# Design review: a minibinder against a YkoF domain protein

The target was the thiamin/hydroxymethyl pyrimidine-binding YkoF putative domain-containing protein from Bacillales.

Target sequence: MNNQCGTSPIVGFRFTLSPMTSDFVSVIKGALKETNLQNVWRHTDDVSTVIRGRSEHVFDVAKAVLSHATKTGEHVSMSGTFSVGCPGDTAGDNLLDVTTDPVNGPVSTQYVSSQFALYPLGDAKYMDIIYEEIAFAKERGVFNDSMHYASGIHGDIEPVFSFYEATFDRVRAKTSHVVMTVTFSVNSPSHEGRNDA

Starting binder sequence: GVTIRKVLETIKAGDMDEARKLANQLGDSKNMQNAKAYLEVFIDKPKRYKPVVEEVLASDDDDDDKMFAQLRAAMWRHSQNPLQ

Here is the predicted structure of the unmutated complex.
């Protein structure tokens, strides 16, 4: 049995996708079918899906999946965990050598509400790192509000995912083991009054 | 004051450090914060978004609200029929 985290720099994202429609299977399957997965390792079990690869491709795929799932106008939730530094094995490591250019196209101007929590593990100054990234969210124009256990992020999908990729990469440059939890909510009835421009 | 057009011109000129400084001087209104968020995307990946930047700059608009509307429209068109 493997008792160690391993040392691969591979980035993982384990997530669930929850379209609030009775046709949710079709929406999920359609989103995965339309997404170019060539540069990520992927596995789906009875609870969630995990993708692994270079940071650039993991964020590209996550963004594309959410975008494709929301094209129908349905209320969609995506929830998951980005992680680096404790991969457990080497599955997908052959994909660390691919080019960094995204293989999915730009996404539509879909507005998203999101929350995230950042866990820079193994660094005694983890709170300083967290506060620094909250300030970074404000500089990027995507910060919404602070709340218990999370920070609120909002904007169109492109800027929001660009922020998450940047903040994750900034933090992994400071500490070797990083976990970032995210939740995305699109087309929720609770979004009444938000900017639709 | 700093305008969206000025930031886009700076991005096109290739001066990303200056473009980011200018983007941070945009106003605090909701539209200007949304525009800033997009401008940061363009600054981070200028080769990828070069066609969008050029499309928005081809407009003669100088008003920031109109420029932001053009920016979002160009992004939408790019997502439907990406420029080659």
């Amino acid at each position: 049995m493997n008792n160690q985290c391993g040392t691969s720099p591979i980035v993982g994202f384990r997530f669930t996708l929850s379209p609030m429609t009775s046709d949710f299977v079709s929406v999920i399957k359609g989103a995965l079918k339309e997404t170019n997965l060539q540069n990520v390792w992927r596995h789906t079990d009875d609870v969630s899906t995990v993708i692994r690869g270079r940071s650039e491709h993991v964020f590209d795929v996550a963004k594309a999946v959410l975008s494709h799932a929301t094209k129908t106008g349905e209320h969609v939730s995506m929830s998951g965990t980005f992680s680096v530094g404790c991969p457990g094995d080497t599955a997908g490591d052959n994909l660390l050598d691919v080019t960094t250019d995204p293989v999915n196209g730009p996404v539509s101007t879909q507005y998203v509400s999101s929350q995230f929590a950042l866990y820079p593990l193994g660094d005694a100054k983890y709170m300083d790192i967290i506060y620094e990234e909250i300030a970074f969210a404000k500089e990027r124009g995507v910060f919404n509000d602070s709340m218990h256990y999370a920070s609120g992020i909002h904007g169109d999908i492109e800027p929001v995912f660009s922020f998450y990729e940047a903040t994750f990469d900034r933090v992994r440059a400071k500490t070797s083991h990083v976990v970032m939890t995210v939740t995305f909510s699109v087309n929720s009835p609770s979004h009444e009054g938000r900017n639709d421009a | 004051g700093v305008t969206i057009r000025k930031v886009l011109e700076t991005i096109k000129a290739g001066d990303m450090d200056e473009a980011r400084k200018l983007a941070n001087q945009l106003g605090d209104s909701k539209n200007m914060q949304n525009a800033k968020a997009y401008l940061e995307v363009f600054i981070d990946k200028p080769k990828r978004y070069k066609p969008v930047v050029e499309e928005v700059l081809a407009s003669d608009d100088d008003d920031d609200d109109k420029m932001f509307a053009q920016l979002r429209a160009a992004m939408w068109r790019h997502s439907q029929n990406p420029l080659q």

All structures and outcomes here were predicted computationally, and none was tested in the laboratory.

## Step 1: M75R

Binder M75, in helix 5, rested against target E158. With arginine there, the design ranked far worse than the parent sequence, the best design so far, and the mutation was dropped. R75 formed a salt bridge with E158 and a hydrogen bond to the backbone of target V107. Stripping water from the charged group may have cost more than those bonds returned.

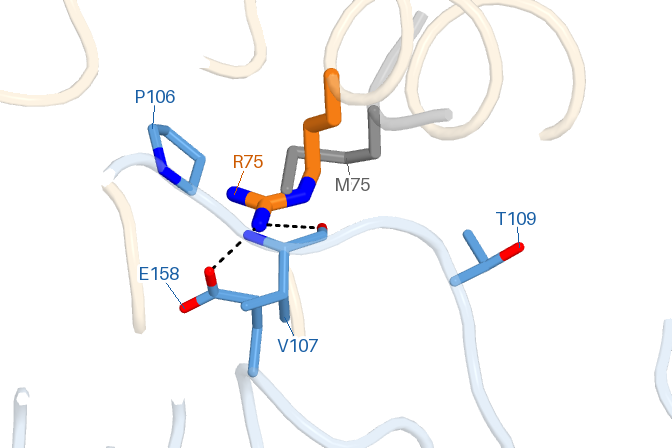
M75R with target P106, V107, T109 and E158, showing the old side chain in gray, the new one in orange and target residues in blue. Only one of the repeated predictions is pictured each time, with dashes for its possible hydrogen bonds; a bond that most other predictions lack is treated as absent in the text.

## Step 2: E40L

In helix 3, binder E40 lay against target R140 and formed a salt bridge with it. The leucine variant ranked level with the parent sequence and was not kept. L40 still touched R140 without the charge pairing, suggesting that this salt bridge was dispensable.

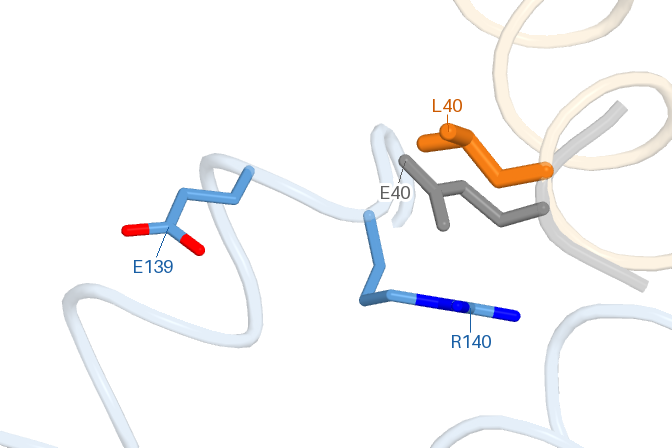
E40L beside target E139 and R140.

## Step 3: D44V

Binder D44, a turn further along helix 3, also formed a salt bridge with target R140. Valine came out behind in the prediction. V44 only grazed R140, and the salt bridge between binder K45 and target E165 disappeared. That bridge had also gone in step 2 without penalty, so the lost polar contact at position 44 was the likelier cause.

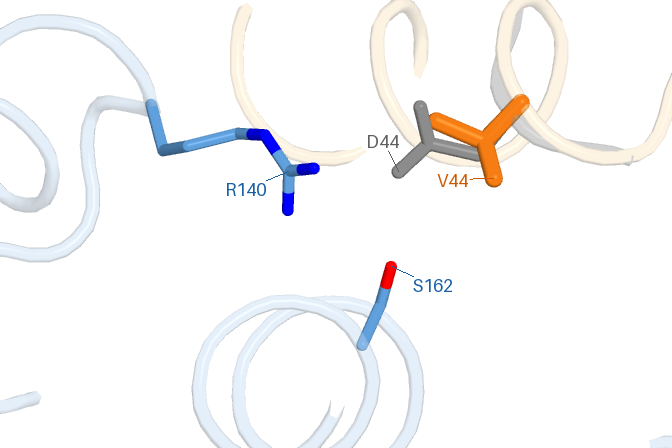
D44V near target R140 and S162.

## Step 4: W76S

Binder W76, in helix 5, made only glancing contact with target T109. Serine left the ranking essentially unchanged, and the parent sequence stayed. S76 touched T109 just as lightly, which suggested that the large ring had contributed little.

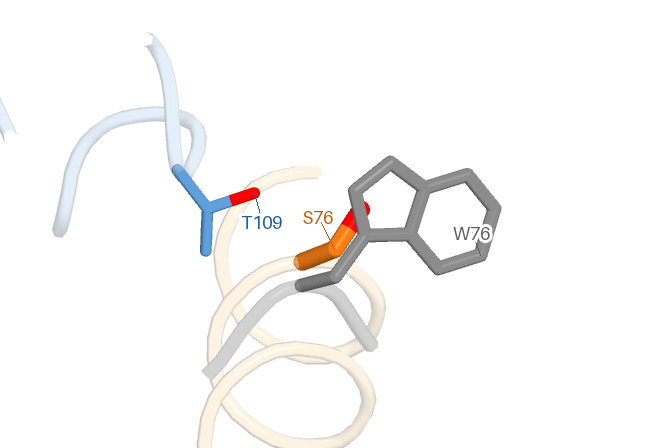
W76S next to target T109.

## Step 5: Y49N

From helix 4, binder Y49 hydrogen-bonded to target E158. The mutation to asparagine ranked worse. N49 had no lasting contact with the target, probably because its amide, though capable of hydrogen bonding, could not reach as far as the tyrosine hydroxyl.

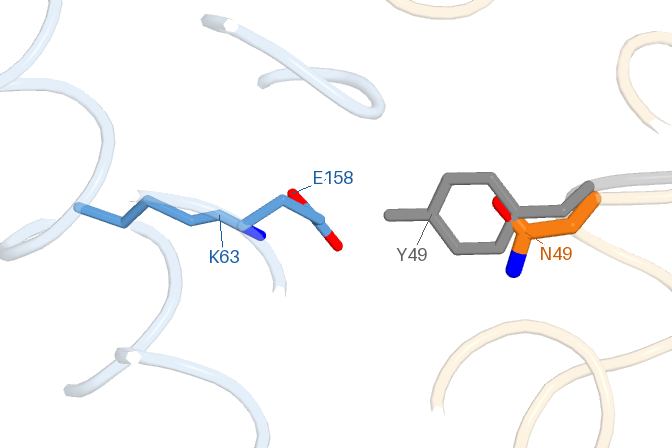
Y49N with target K63 and E158.

## Step 6: Y49Q

Binder Y49, with its hydrogen bond to target E158, was next changed to glutamine. This design came out far behind the parent sequence. The binder could not be placed reliably on the target, so there were no contacts to interpret. Taken with step 5, the result suggested a need for tyrosine's reach or rigid ring.

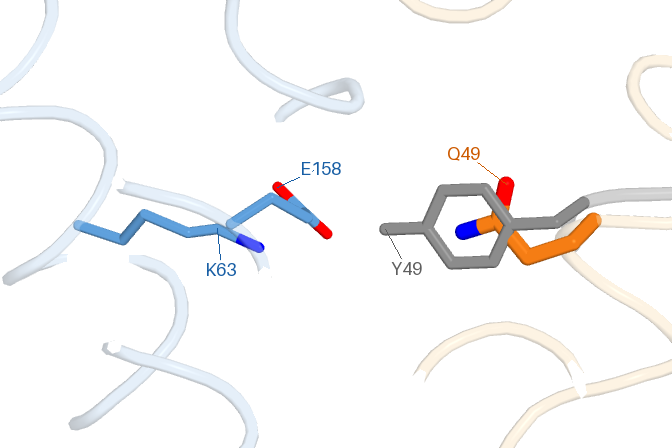
Y49Q with target K63 and E158.

## Step 7: D44Q

Glutamine replaced binder D44, the salt-bridge partner of target R140. The prediction rated it about equal to the parent sequence, which was retained. Q44 hydrogen-bonded to target R140 and S162, while binder K47 gained a salt bridge with target D101. These polar contacts may have compensated for the missing charge in a way that valine could not.

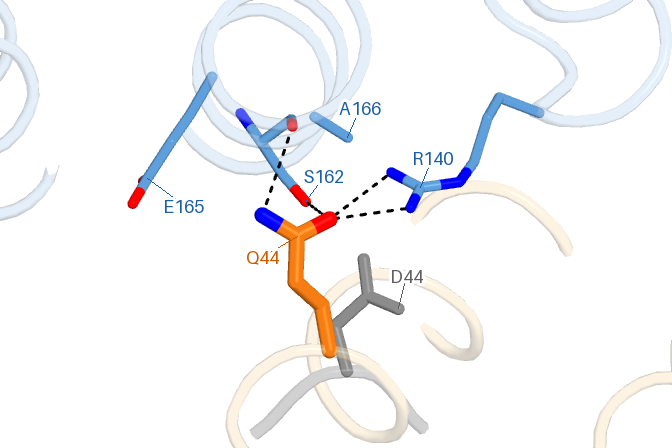
D44Q among target R140, S162, E165 and A166.

## Step 8: E40Q

This mutation kept the shape of binder E40 but removed the charge that paired with target R140. The ranking hardly moved, and E40 remained. Q40 still leaned on R140, as leucine had, further evidence that the position did not need a negative charge.

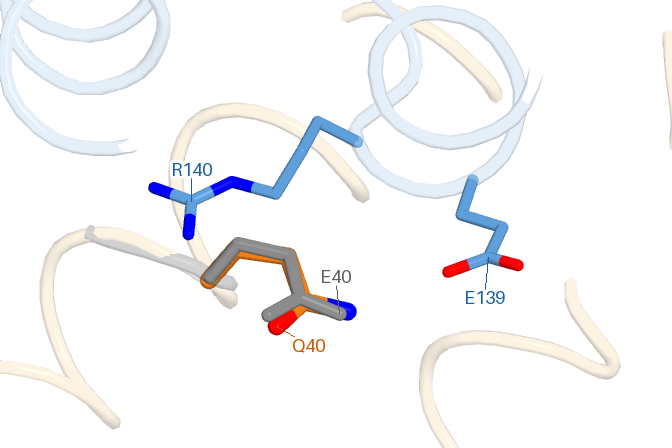
E40Q beside target E139 and R140.

## Step 9: K50R

Binder K50, in helix 4, had no persistent contact with the target. Arginine ranked about the same and was not adopted. R50 found no partner either, so exchanging one positive side chain for another probably left the interface undisturbed.

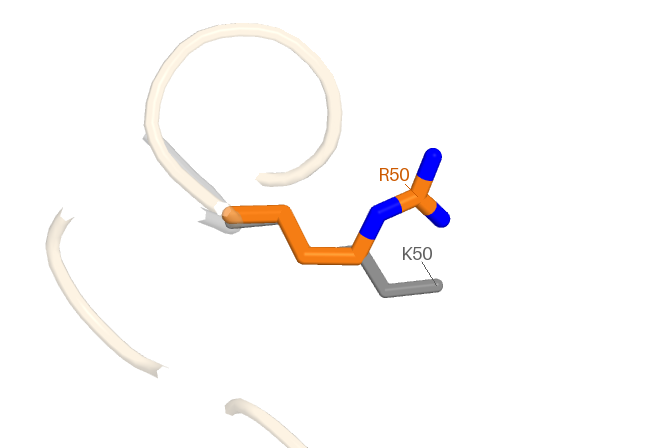
K50R, with no target residue near enough to be drawn.

## Step 10: R20V

Binder R20, in helix 2, held its positive charge close to that of target R140. Valine ranked worse than the parent sequence. V20 removed the like-charge pairing and made no regular target contact, while binder D44 gained a hydrogen bond to target S162. The contacts did not explain the decline, although valine's poor fit to helices may have played a part.

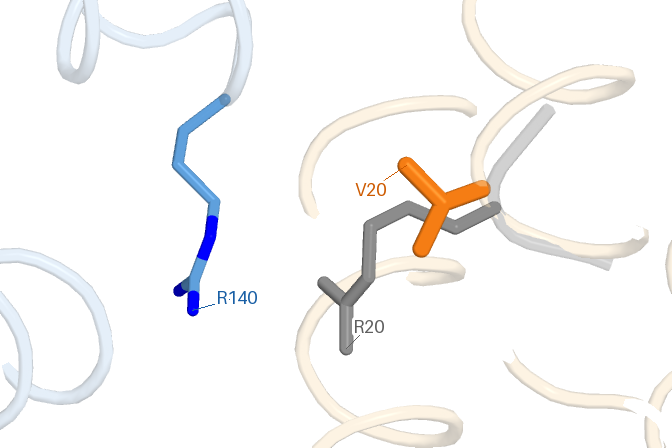
R20V with target R140.

## Step 11: S79N

In helix 5, binder S79 sat against target loop residues V107 and S108. Asparagine put the design behind in the prediction. N79 touched target P106 and V107 and hydrogen-bonded to the V107 backbone, but no longer met S108. The larger side chain may have fitted this loop less well despite the added bond.

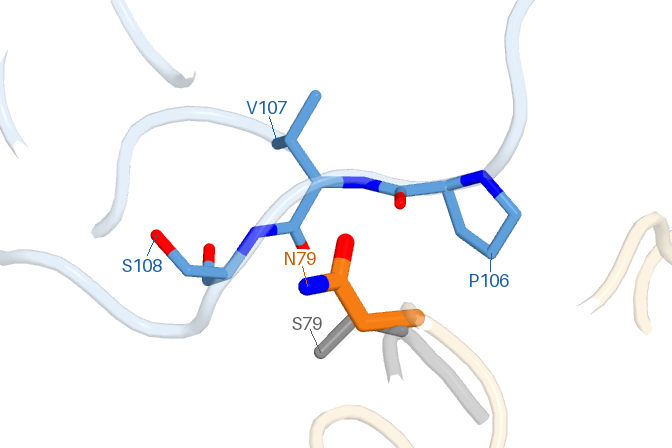
S79N along target P106, V107 and S108.

## Step 12: K66R

Binder K66, in helix 5, did not consistently touch the target. The arginine variant finished on a par with the parent sequence and was set aside. R66 also stayed clear of the target, the likely reason this conservative mutation mattered so little.

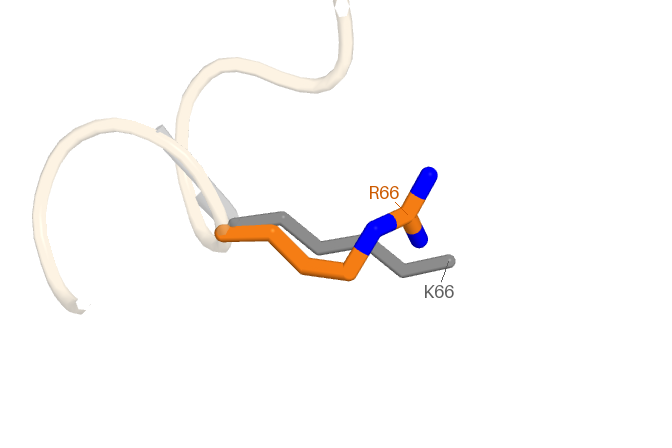
K66R, with no target residue within drawing range.

## Step 13: E40Y

Tyrosine took the place of binder E40, which had been salt-bridged to target R140. The design ranked better and became the parent sequence. Y40 lay against both target E139 and R140 and hydrogen-bonded to E139. Nearby, binder A37 gained a backbone hydrogen bond with R140, and binder D44 bonded to target S162. Since leucine and glutamine had brought no gain, the benefit probably came from the ring and hydroxyl engaging E139 rather than from losing the charge.

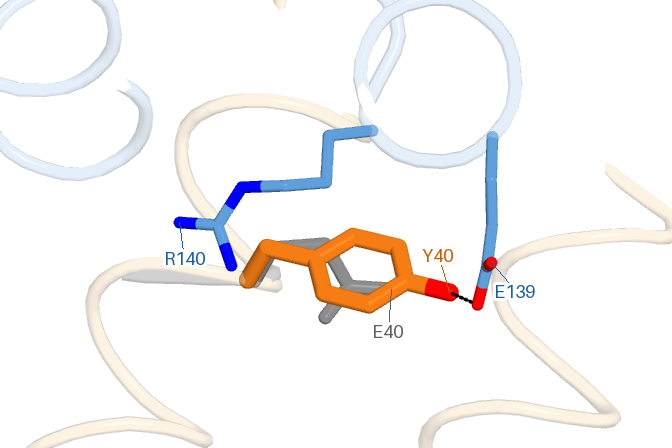
E40Y beside target E139 and R140.

## Step 14: P82Q

Binder P82, in a loop near the C terminus, only brushed target G105. Glutamine came out behind the parent sequence, which now carried E40Y. Q82 made fuller contact with G105, so the contacts offered no explanation. Proline's rigidity may have helped to hold the end of the chain in place.

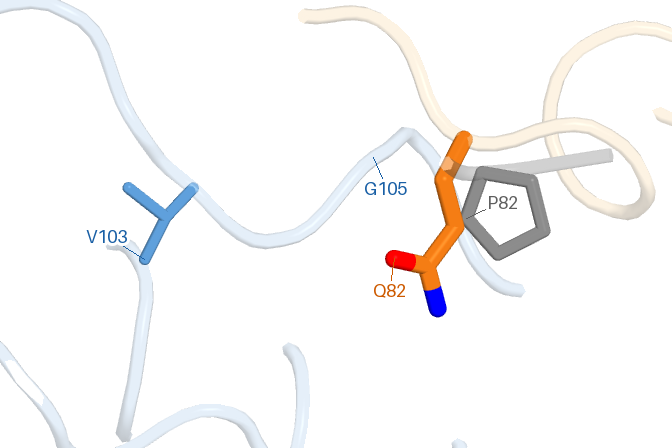
P82Q near target V103 and G105.

## Step 15: Y38D

Binder Y38, in helix 3, hydrogen-bonded to target D156 and rested on D156 and P159. With aspartate, the design ranked worse. D38 lost those contacts and brought a negative charge close to D156, and the backbone bond between binder A37 and target R140 also disappeared. Repulsion and the missing ring were both plausible causes, which this mutation could not separate.

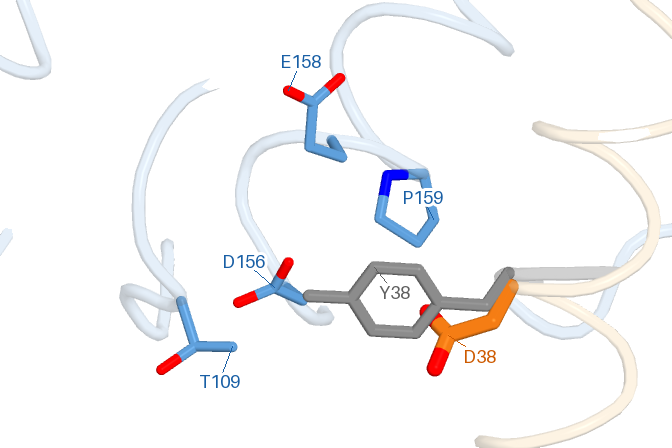
Y38D with target T109, D156, E158 and P159.

## Step 16: W76N

Binder W76, which only skimmed target T109, was changed to asparagine. The design came out ahead in the prediction, and the mutation was kept. N76 settled against target S108 and T109 and hydrogen-bonded to both the backbone and side chain of T109. Binder R72 also gained a bond to the T109 side chain. Serine had made no difference in the earlier parent sequence, so the amide's reach and bonding probably mattered more than removal of the ring.

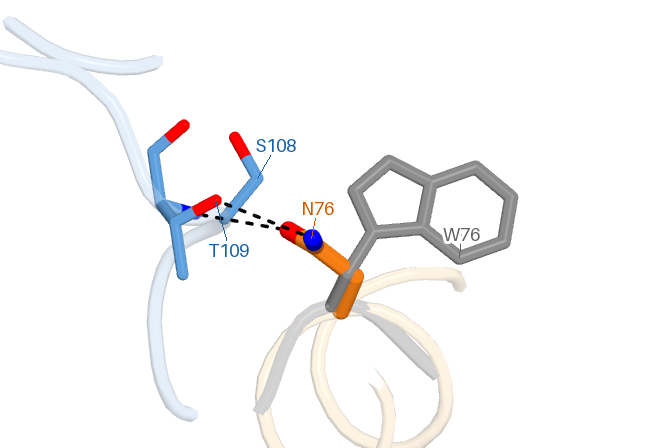
W76N next to target S108 and T109.

## The final design

The best design overall carried E40Y/W76N. It ranked far better than the starting sequence, and its interface was predicted with confidence.

Final binder sequence: GVTIRKVLETIKAGDMDEARKLANQLGDSKNMQNAKAYLYVFIDKPKRYKPVVEEVLASDDDDDDKMFAQLRAAMNRHSQNPLQ

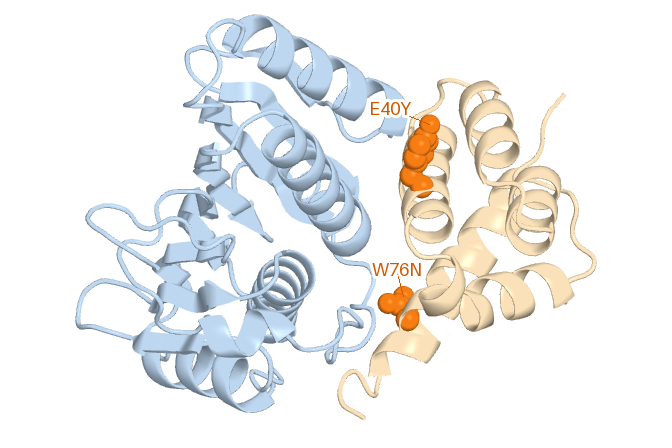
The final complex, with the target in pale blue, the binder in pale orange and the E40Y/W76N side chains as orange spheres.

## What this target wants from a binder

The predictions favored tyrosines that met the target's acidic residues with both a ring and a hydrogen bond: binder Y38 at D156, Y40 at E139 and Y49 at E158. Around them, binder A37, V41 and M75 provided nonpolar contact with the target's E158 and P159 patch, and binder R72 paired with D156, though of these only M75 was varied.

Along the target loop from V107 to T109, the preference was for compact polar side chains, with asparagine at binder position 76 and serine at 79. Binder position 44 suited aspartate or glutamine, either of which could bond to target R140 and S162.

The predictions argued against arginine at binder position 75, aspartate at 38, amides at 49 or 79, and valine at 44. They also favored keeping binder R20 and P82, for reasons the contacts did not reveal. An added salt bridge or hydrogen bond did not ensure a better ranking. The gains came where a replaceable side chain gave way to one that both fitted against the target and hydrogen-bonded to it.